# Editing a minibinder against a UPF0235 protein

The target was UPF0235 protein SAMN05421783_105144 from Chromatiaceae.

Target sequence: MELTLRVKPRAPKDAFIGPDGDHYRVAIKAPPVEGKGNMALRKFIADAFGVAPSKVSVIGGEQSRYKRLRIQAPRSFPIPVKPRSQ

Starting binder: MTLKEVVKKFKKEKLGPDWRIVVRPTDFGYYAAYAINKEGESVVLLIDPDEEDEDEYEVYEYEPESEELRKKLLSYAIEAYKKGLPPESYFFN

Predicted starting complex, target first:
Amino acid sequence: MELTLRVKPRAPKDAFIGPDGDHYRVAIKAPPVEGKGNMALRKFIADAFGVAPSKVSVIGGEQSRYKRLRIQAPRSFPIPVKPRSQ
Amino acid sequence: MTLKEVVKKFKKEKLGPDWRIVVRPTDFGYYAAYAINKEGESVVLLIDPDEEDEDEYEVYEYEPESEELRKKLLSYAIEAYKKGLPPESYFFN
Repeated sequence: MELTLRVKPRAPKDAFIGPDGDHYRVAIKAPPVEGKGNMALRKFIADAFGVAPSKVSVIGGEQSRYKRLRIQAPRSFPIPVKPRSQ
Repeated sequence: MTLKEVVKKFKKEKLGPDWRIVVRPTDFGYYAAYAINKEGESVVLLIDPDEEDEDEYEVYEYEPESEELRKKLLSYAIEAYKKGLPPESYFFN
């Protein structure tokens, strides 16, 4: 499963915000420095989709706020899944 | 105002001529500016480009959570200082 996210760092709390065009907006508390943001994002997404962090990978946009993530074997769906292969 | 103009303005207005600044891309499309002077004073800036206006930037001073993180982030500026690089150095594509 793949997600297309737009990340807002320096947020007061990790949270899903809402759709934004082809991306879903997500707030991440971590500051945007030294990989802290990507690590916090992976942990938040893993917890929300019911998988271990090792099942979540950044497959595009490593240094961008526009990210593609891959989630292996998700067990929960806290947000609408974008219709790619619906 | 371009990224370089924003950095030069901040240096002129808030820092001083003997500060050296290294600018690098960082997480989530931000730029980080690592600044240090010869007295060992330091500042870390986070620079958020406006998504709709390519010549608009929002600048934040960032206080690292620990002295270890501060030293890690400022190592870029310290290295440039030791090498005698230009007062404002930009390390991105």

All structures and binding changes here were computed predictions, not measurements.

## Step 1

The edit was proline 25 to serine, at a binder strand position that only grazed target Gln63. Predicted binding was about unchanged, so the starting design stayed. Ser25 made no steady contact, suggesting that this position had contributed little.

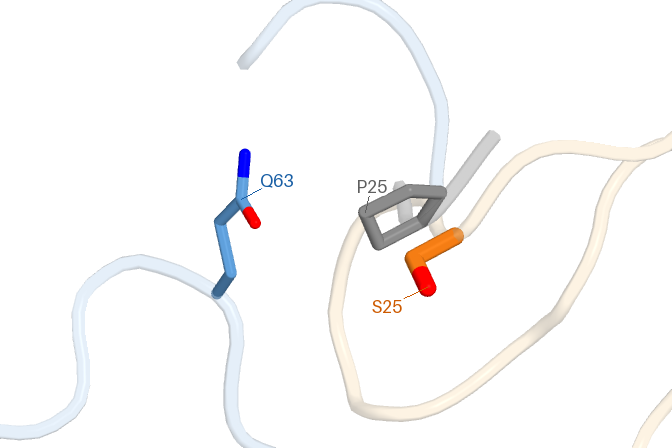
Proline 25 to serine near target Gln63, with the old side chain gray, the new orange and target residues blue. Each close-up shows one of several predicted models, with close polar atoms joined by dashes; only those that persist from model to model count as bonds in the text.

## Step 2

Editing tyrosine 30 to glycine removed a strand side chain resting on target Pro9 and Pro32. The computed result was a gain, and this became the best design so far. Gly30 made no steady contact, but binder Pro25, Thr26 and Asp27 gained packing on target Gln63, Pro32 and Gly37, respectively. Removing the ring may have let them settle closer.

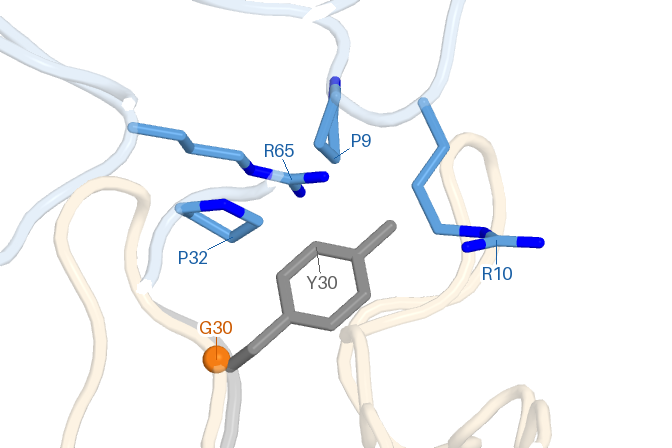
Tyrosine 30 to glycine near target Pro9, Arg10, Pro32 and Arg65.

## Step 3

The edits were proline 25 to phenylalanine and asparagine 93 to histidine. Pro25 now lay against target Gln63, which the terminal Asn93 only brushed. Modelled engagement faded, and both were dropped. The replacements made much the same contacts, leaving the loss unexplained.

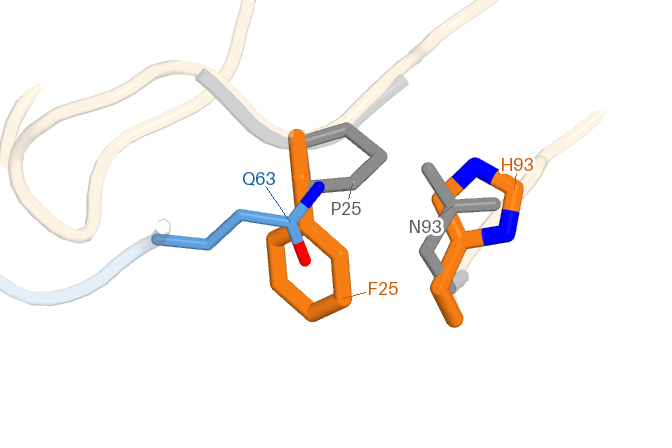
Proline 25 to phenylalanine and asparagine 93 to histidine near target Gln63.

## Step 4

This step paired aspartate 27 to glutamate with tyrosine 76 to lysine. Loop residue Asp27 hydrogen-bonded to the target backbone at Lys36 through Asn38, and helical Tyr76 to target Glu34. Predicted complex formation hardly differed, and neither was kept. Glu27 shifted some bonding toward target Glu34 and Gly35, while Lys76 formed a salt bridge with Glu34, perhaps an even trade.

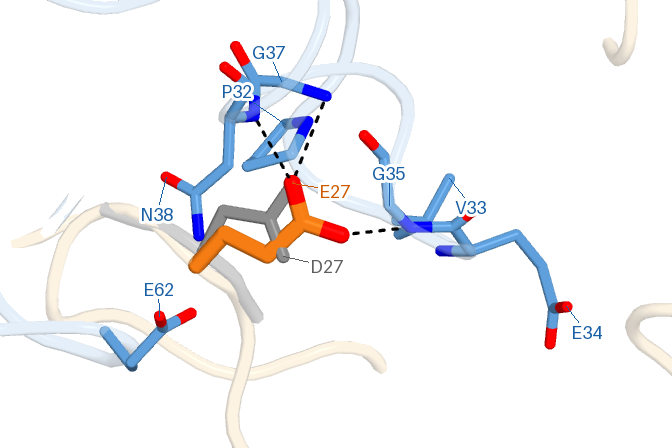
Aspartate 27 to glutamate near target Pro32, Glu34, Gly35, Gly37 and Asn38.

## Step 5

Leucine 46 to tyrosine enlarged a strand residue that skimmed target Arg10, Pro32 and Val33. This binder was predicted to bind more weakly than the best design so far, so Leu46 stayed. Tyr46 packed against all three and target Pro31, so the added contact may have crowded the interface.

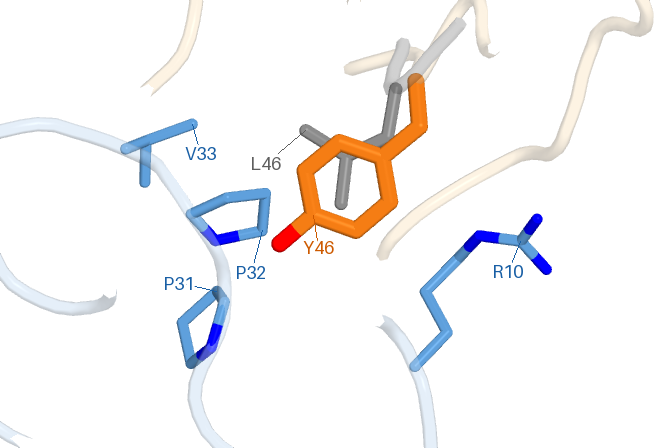
Leucine 46 to tyrosine near target Arg10, Pro31, Pro32 and Val33.

## Step 6

Two strand edits followed: aspartate 48 to tryptophan and tyrosine 60 to phenylalanine. Asp48 scarcely reached target Pro9 and Arg10, while Tyr60 leaned on Arg10. Predicted binding weakened sharply, and both were discarded. Trp48 met target Pro9 and Pro32, and Phe60 still met Arg10. Either the added bulk or the missing hydroxyl could have been responsible.

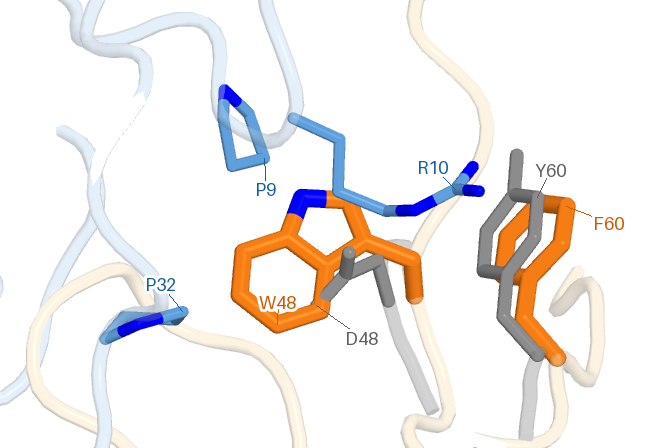
Aspartate 48 to tryptophan and tyrosine 60 to phenylalanine near target Pro9, Arg10 and Pro32.

## Step 7

Proline 25 to glutamine came with leucine 69 to phenylalanine. Pro25 touched target Gln63, and helical Leu69 touched target Lys36. The computed result was a loss, so neither carried forward. Gln25 kept its partner, but Phe69 moved to target Val33 and Glu34, and binder Asp27 lost its bond to Lys36. Loosening around Lys36 may have mattered.

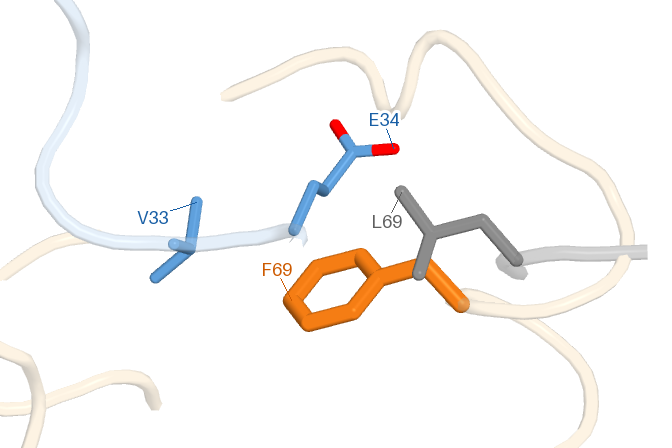
Leucine 69 to phenylalanine near target Val33 and Glu34, with the old binder overlaid on the new pose.

## Step 8

Threonine 26 to phenylalanine altered a strand residue lying against target Pro32. Modelled engagement fell steeply, and Thr26 stayed. Phe26 still touched Pro32, but binder Asp27 and Phe28 lost their hold on it, suggesting that the ring displaced its neighbors.

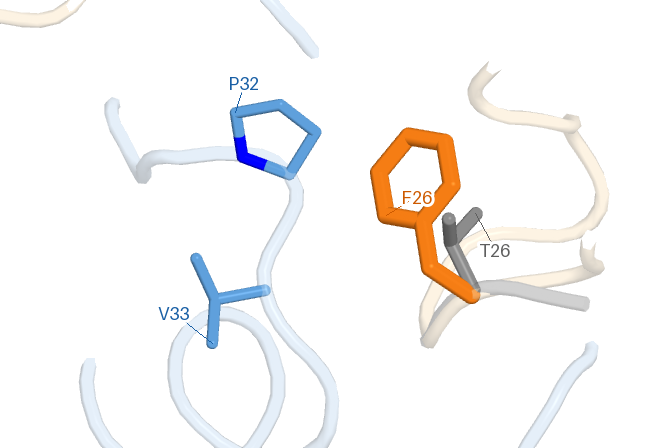
Threonine 26 to phenylalanine near target Pro32 and Val33.

## Step 9

The edits were threonine 26 to isoleucine, beside target Pro32, and leucine 73 to phenylalanine, on the helix contacting target Val33 and Glu34. The predicted consequence for complex formation was a loss, and both were dropped. Each replacement kept its partners, so the contacts offered no clear explanation.

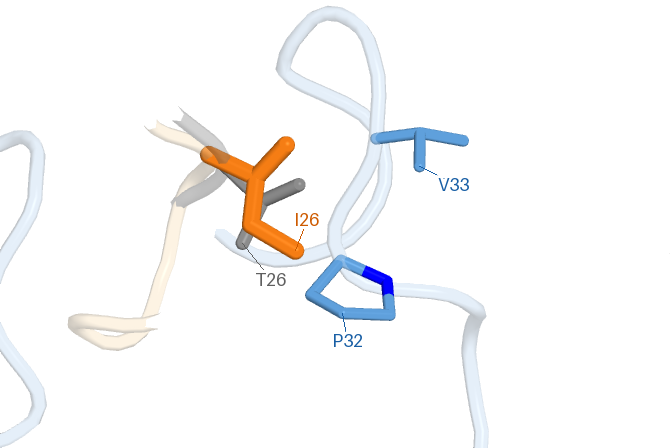
Threonine 26 to isoleucine near target Pro32 and Val33.

## Step 10

Aspartate 48 to asparagine accompanied tyrosine 76 to phenylalanine. Asp48 grazed target Pro9 and Arg10, while Tyr76 packed against and hydrogen-bonded to target Glu34. This binder was predicted to bind far more strongly and became the best design so far.

Asn48 settled onto Pro9, Phe76 remained against Glu34, and binder Arg24 replaced Lys72 as that glutamate's salt-bridge partner. A neutral amide may be easier than a charge to bury beside proline, and removing the hydroxyl may have opened Glu34 to Arg24. Neither edit was tested alone.

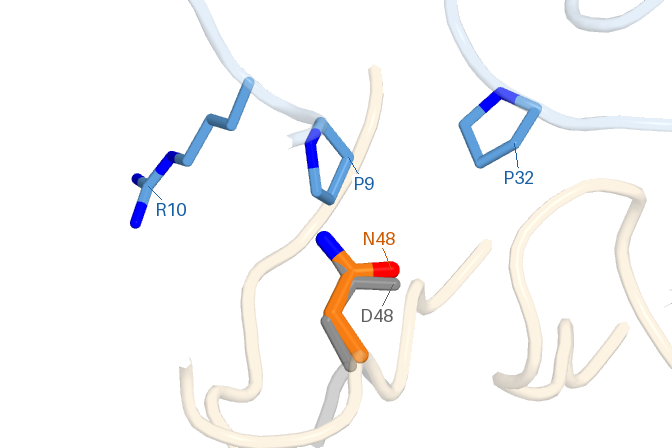
Aspartate 48 to asparagine near target Pro9, Arg10 and Pro32.

## Step 11

Tyrosine 60 to glutamate replaced the ring resting on target Arg10. Predicted binding weakened greatly relative to the best design so far, and Tyr60 stayed. Glu60 formed a salt bridge with Arg10, but binder Glu58 lost its own. The edit apparently gave up packing merely to relocate a charge pair.

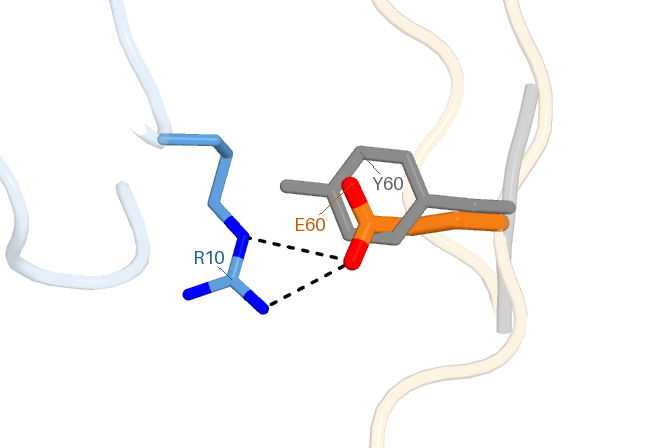
Tyrosine 60 to glutamate near target Arg10.

## Step 12

Next came proline 49 to tyrosine and glutamate 54 to isoleucine. Strand residue Pro49 brushed target Arg65, while loop residue Glu54 salt-bridged it and hydrogen-bonded to target Tyr66. The computed result was a large loss, and neither was kept. Tyr49 still only brushed Arg65, Ile54 made no steady contact, and binder Glu51 released target Arg6. Lost polar contacts plausibly outweighed new ones from binder Asp50 and Glu52.

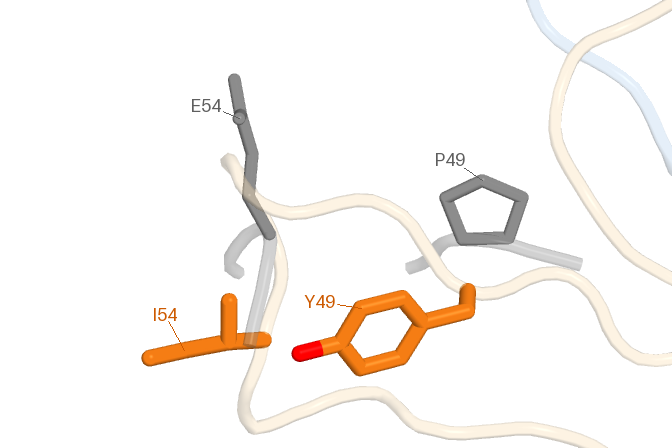
Proline 49 to tyrosine and glutamate 54 to isoleucine, with the old binder overlaid on the new pose and no target residue close enough to draw.

## Step 13

The edits were asparagine 48 to phenylalanine, against target Pro9, and leucine 73 to tryptophan, against target Val33 and Glu34. Modelled engagement dropped heavily, and both were discarded. Phe48 touched target Pro9, Arg10 and Pro32, while Trp73 kept only Val33. Binder Glu58 lost its bridge to Arg10, hinting that extra bulk disturbed surrounding contacts.

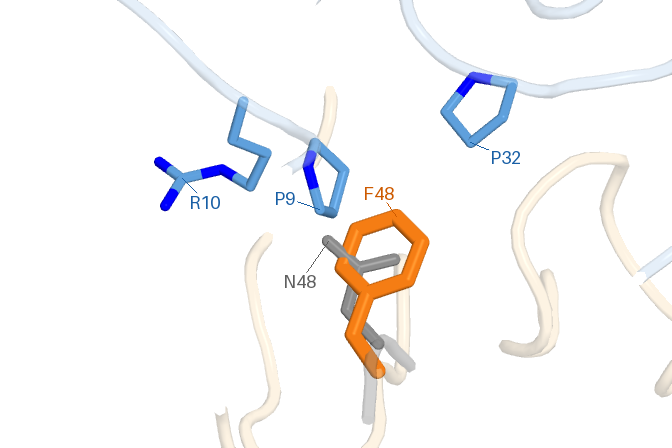
Asparagine 48 to phenylalanine near target Pro9, Arg10 and Pro32.

## Step 14

Tyrosine 34 to lysine changed a binder strand residue that packed against and hydrogen-bonded to target Glu34. Predicted complex formation suffered greatly, so Tyr34 stayed. Despite its complementary charge, Lys34 found no steady contact, and binder Arg24 lost its bridge to Glu34. The ring may have organized that patch.

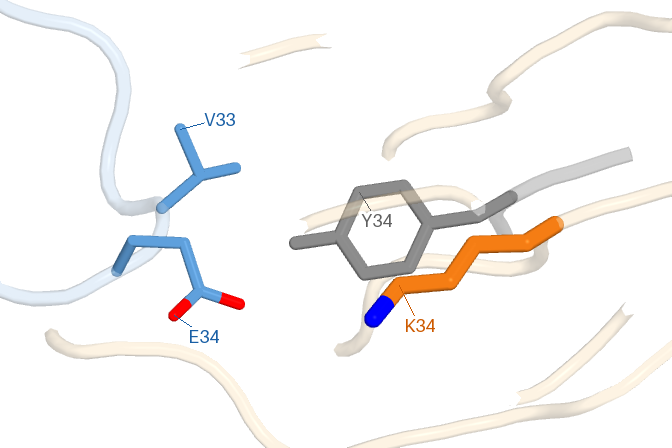
Tyrosine 34 to lysine near target Val33 and Glu34.

## Step 15

Aspartate 27 to tyrosine came with tyrosine 60 to threonine. Asp27 bonded to the target backbone from Gly35 through Asn38, and Tyr60 rested on target Arg10. This binder was predicted to bind far more weakly and was dropped. Its placement was too uncertain to assign contacts, though losing either the carboxylate or the ring could have hurt.

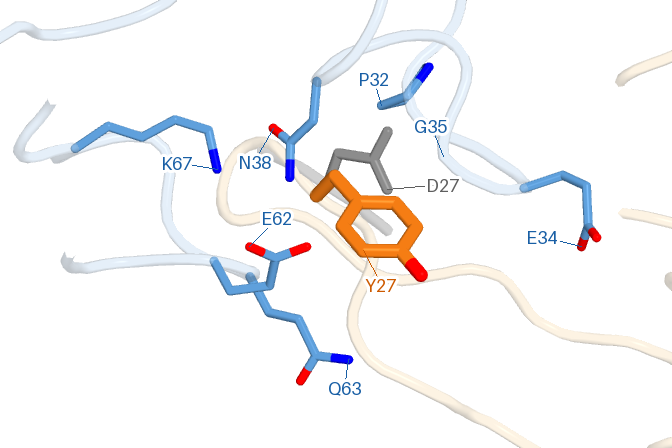
Aspartate 27 to tyrosine with target Pro32, Glu34, Gly35, Asn38 and Lys67.

## Step 16

Two loop edits were paired: phenylalanine 28 to tryptophan and tyrosine 62 to lysine. Phe28 nestled among target Val7, Ile28, Pro32, Gly37, Arg65 and Lys67, while Tyr62 touched target Pro31. Predicted binding weakened sharply, and neither was kept. Trp28 additionally reached target Pro9 and Leu41, but Lys62 made no steady contact. An overfilled pocket or the lost Pro31 packing might have been responsible.

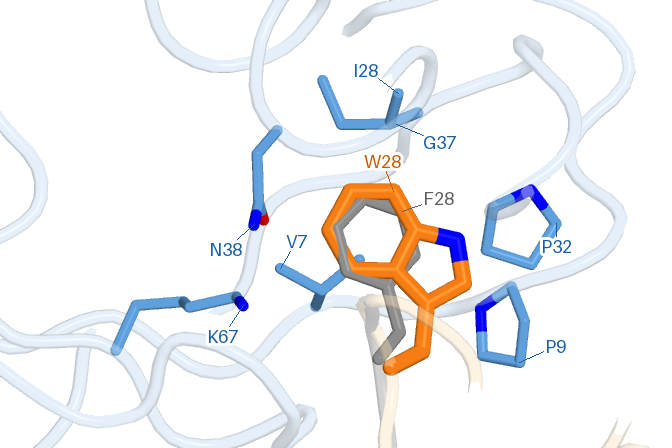
Phenylalanine 28 to tryptophan near target Val7, Pro9, Ile28, Pro32 and Lys67.

## What the target wanted

The overall best design carried tyrosine 30 to glycine, aspartate 48 to asparagine and tyrosine 76 to phenylalanine. It was predicted to bind far better than the start, with a confidently modelled interface.

Final binder: MTLKEVVKKFKKEKLGPDWRIVVRPTDFGGYAAYAINKEGESVVLLINPDEEDEDEYEVYEYEPESEELRKKLLSFAIEAYKKGLPPESYFFN

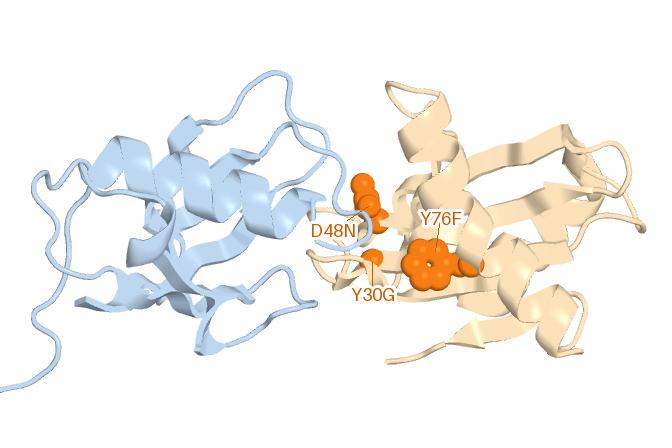
The final complex, with the target pale blue, the binder pale orange and changed side chains as orange spheres.

At the center, the predictions favored an acid at binder position 27, bonding to the backbone where a target helix begins, and Phe28 in the adjoining, partly hydrophobic pocket. Compact Thr26 and Gly30 seemed to leave that loop room.

Around target Val33 and Glu34, they favored binder Arg24, Tyr34, Leu73 and Phe76. Near target Pro9 and Arg10, they favored neutral Asn48 and aromatic Tyr60, although Asn48 and Phe76 were supported only as a pair. Binder Glu51, Glu54 and Glu58 complemented the target's arginines.

The predictions argued against larger rings at binder positions 26 and 46 and, less certainly because those edits were paired, at 48 and 73. They also disfavored trading Tyr34 or Tyr60 for a charge, even a complementary one.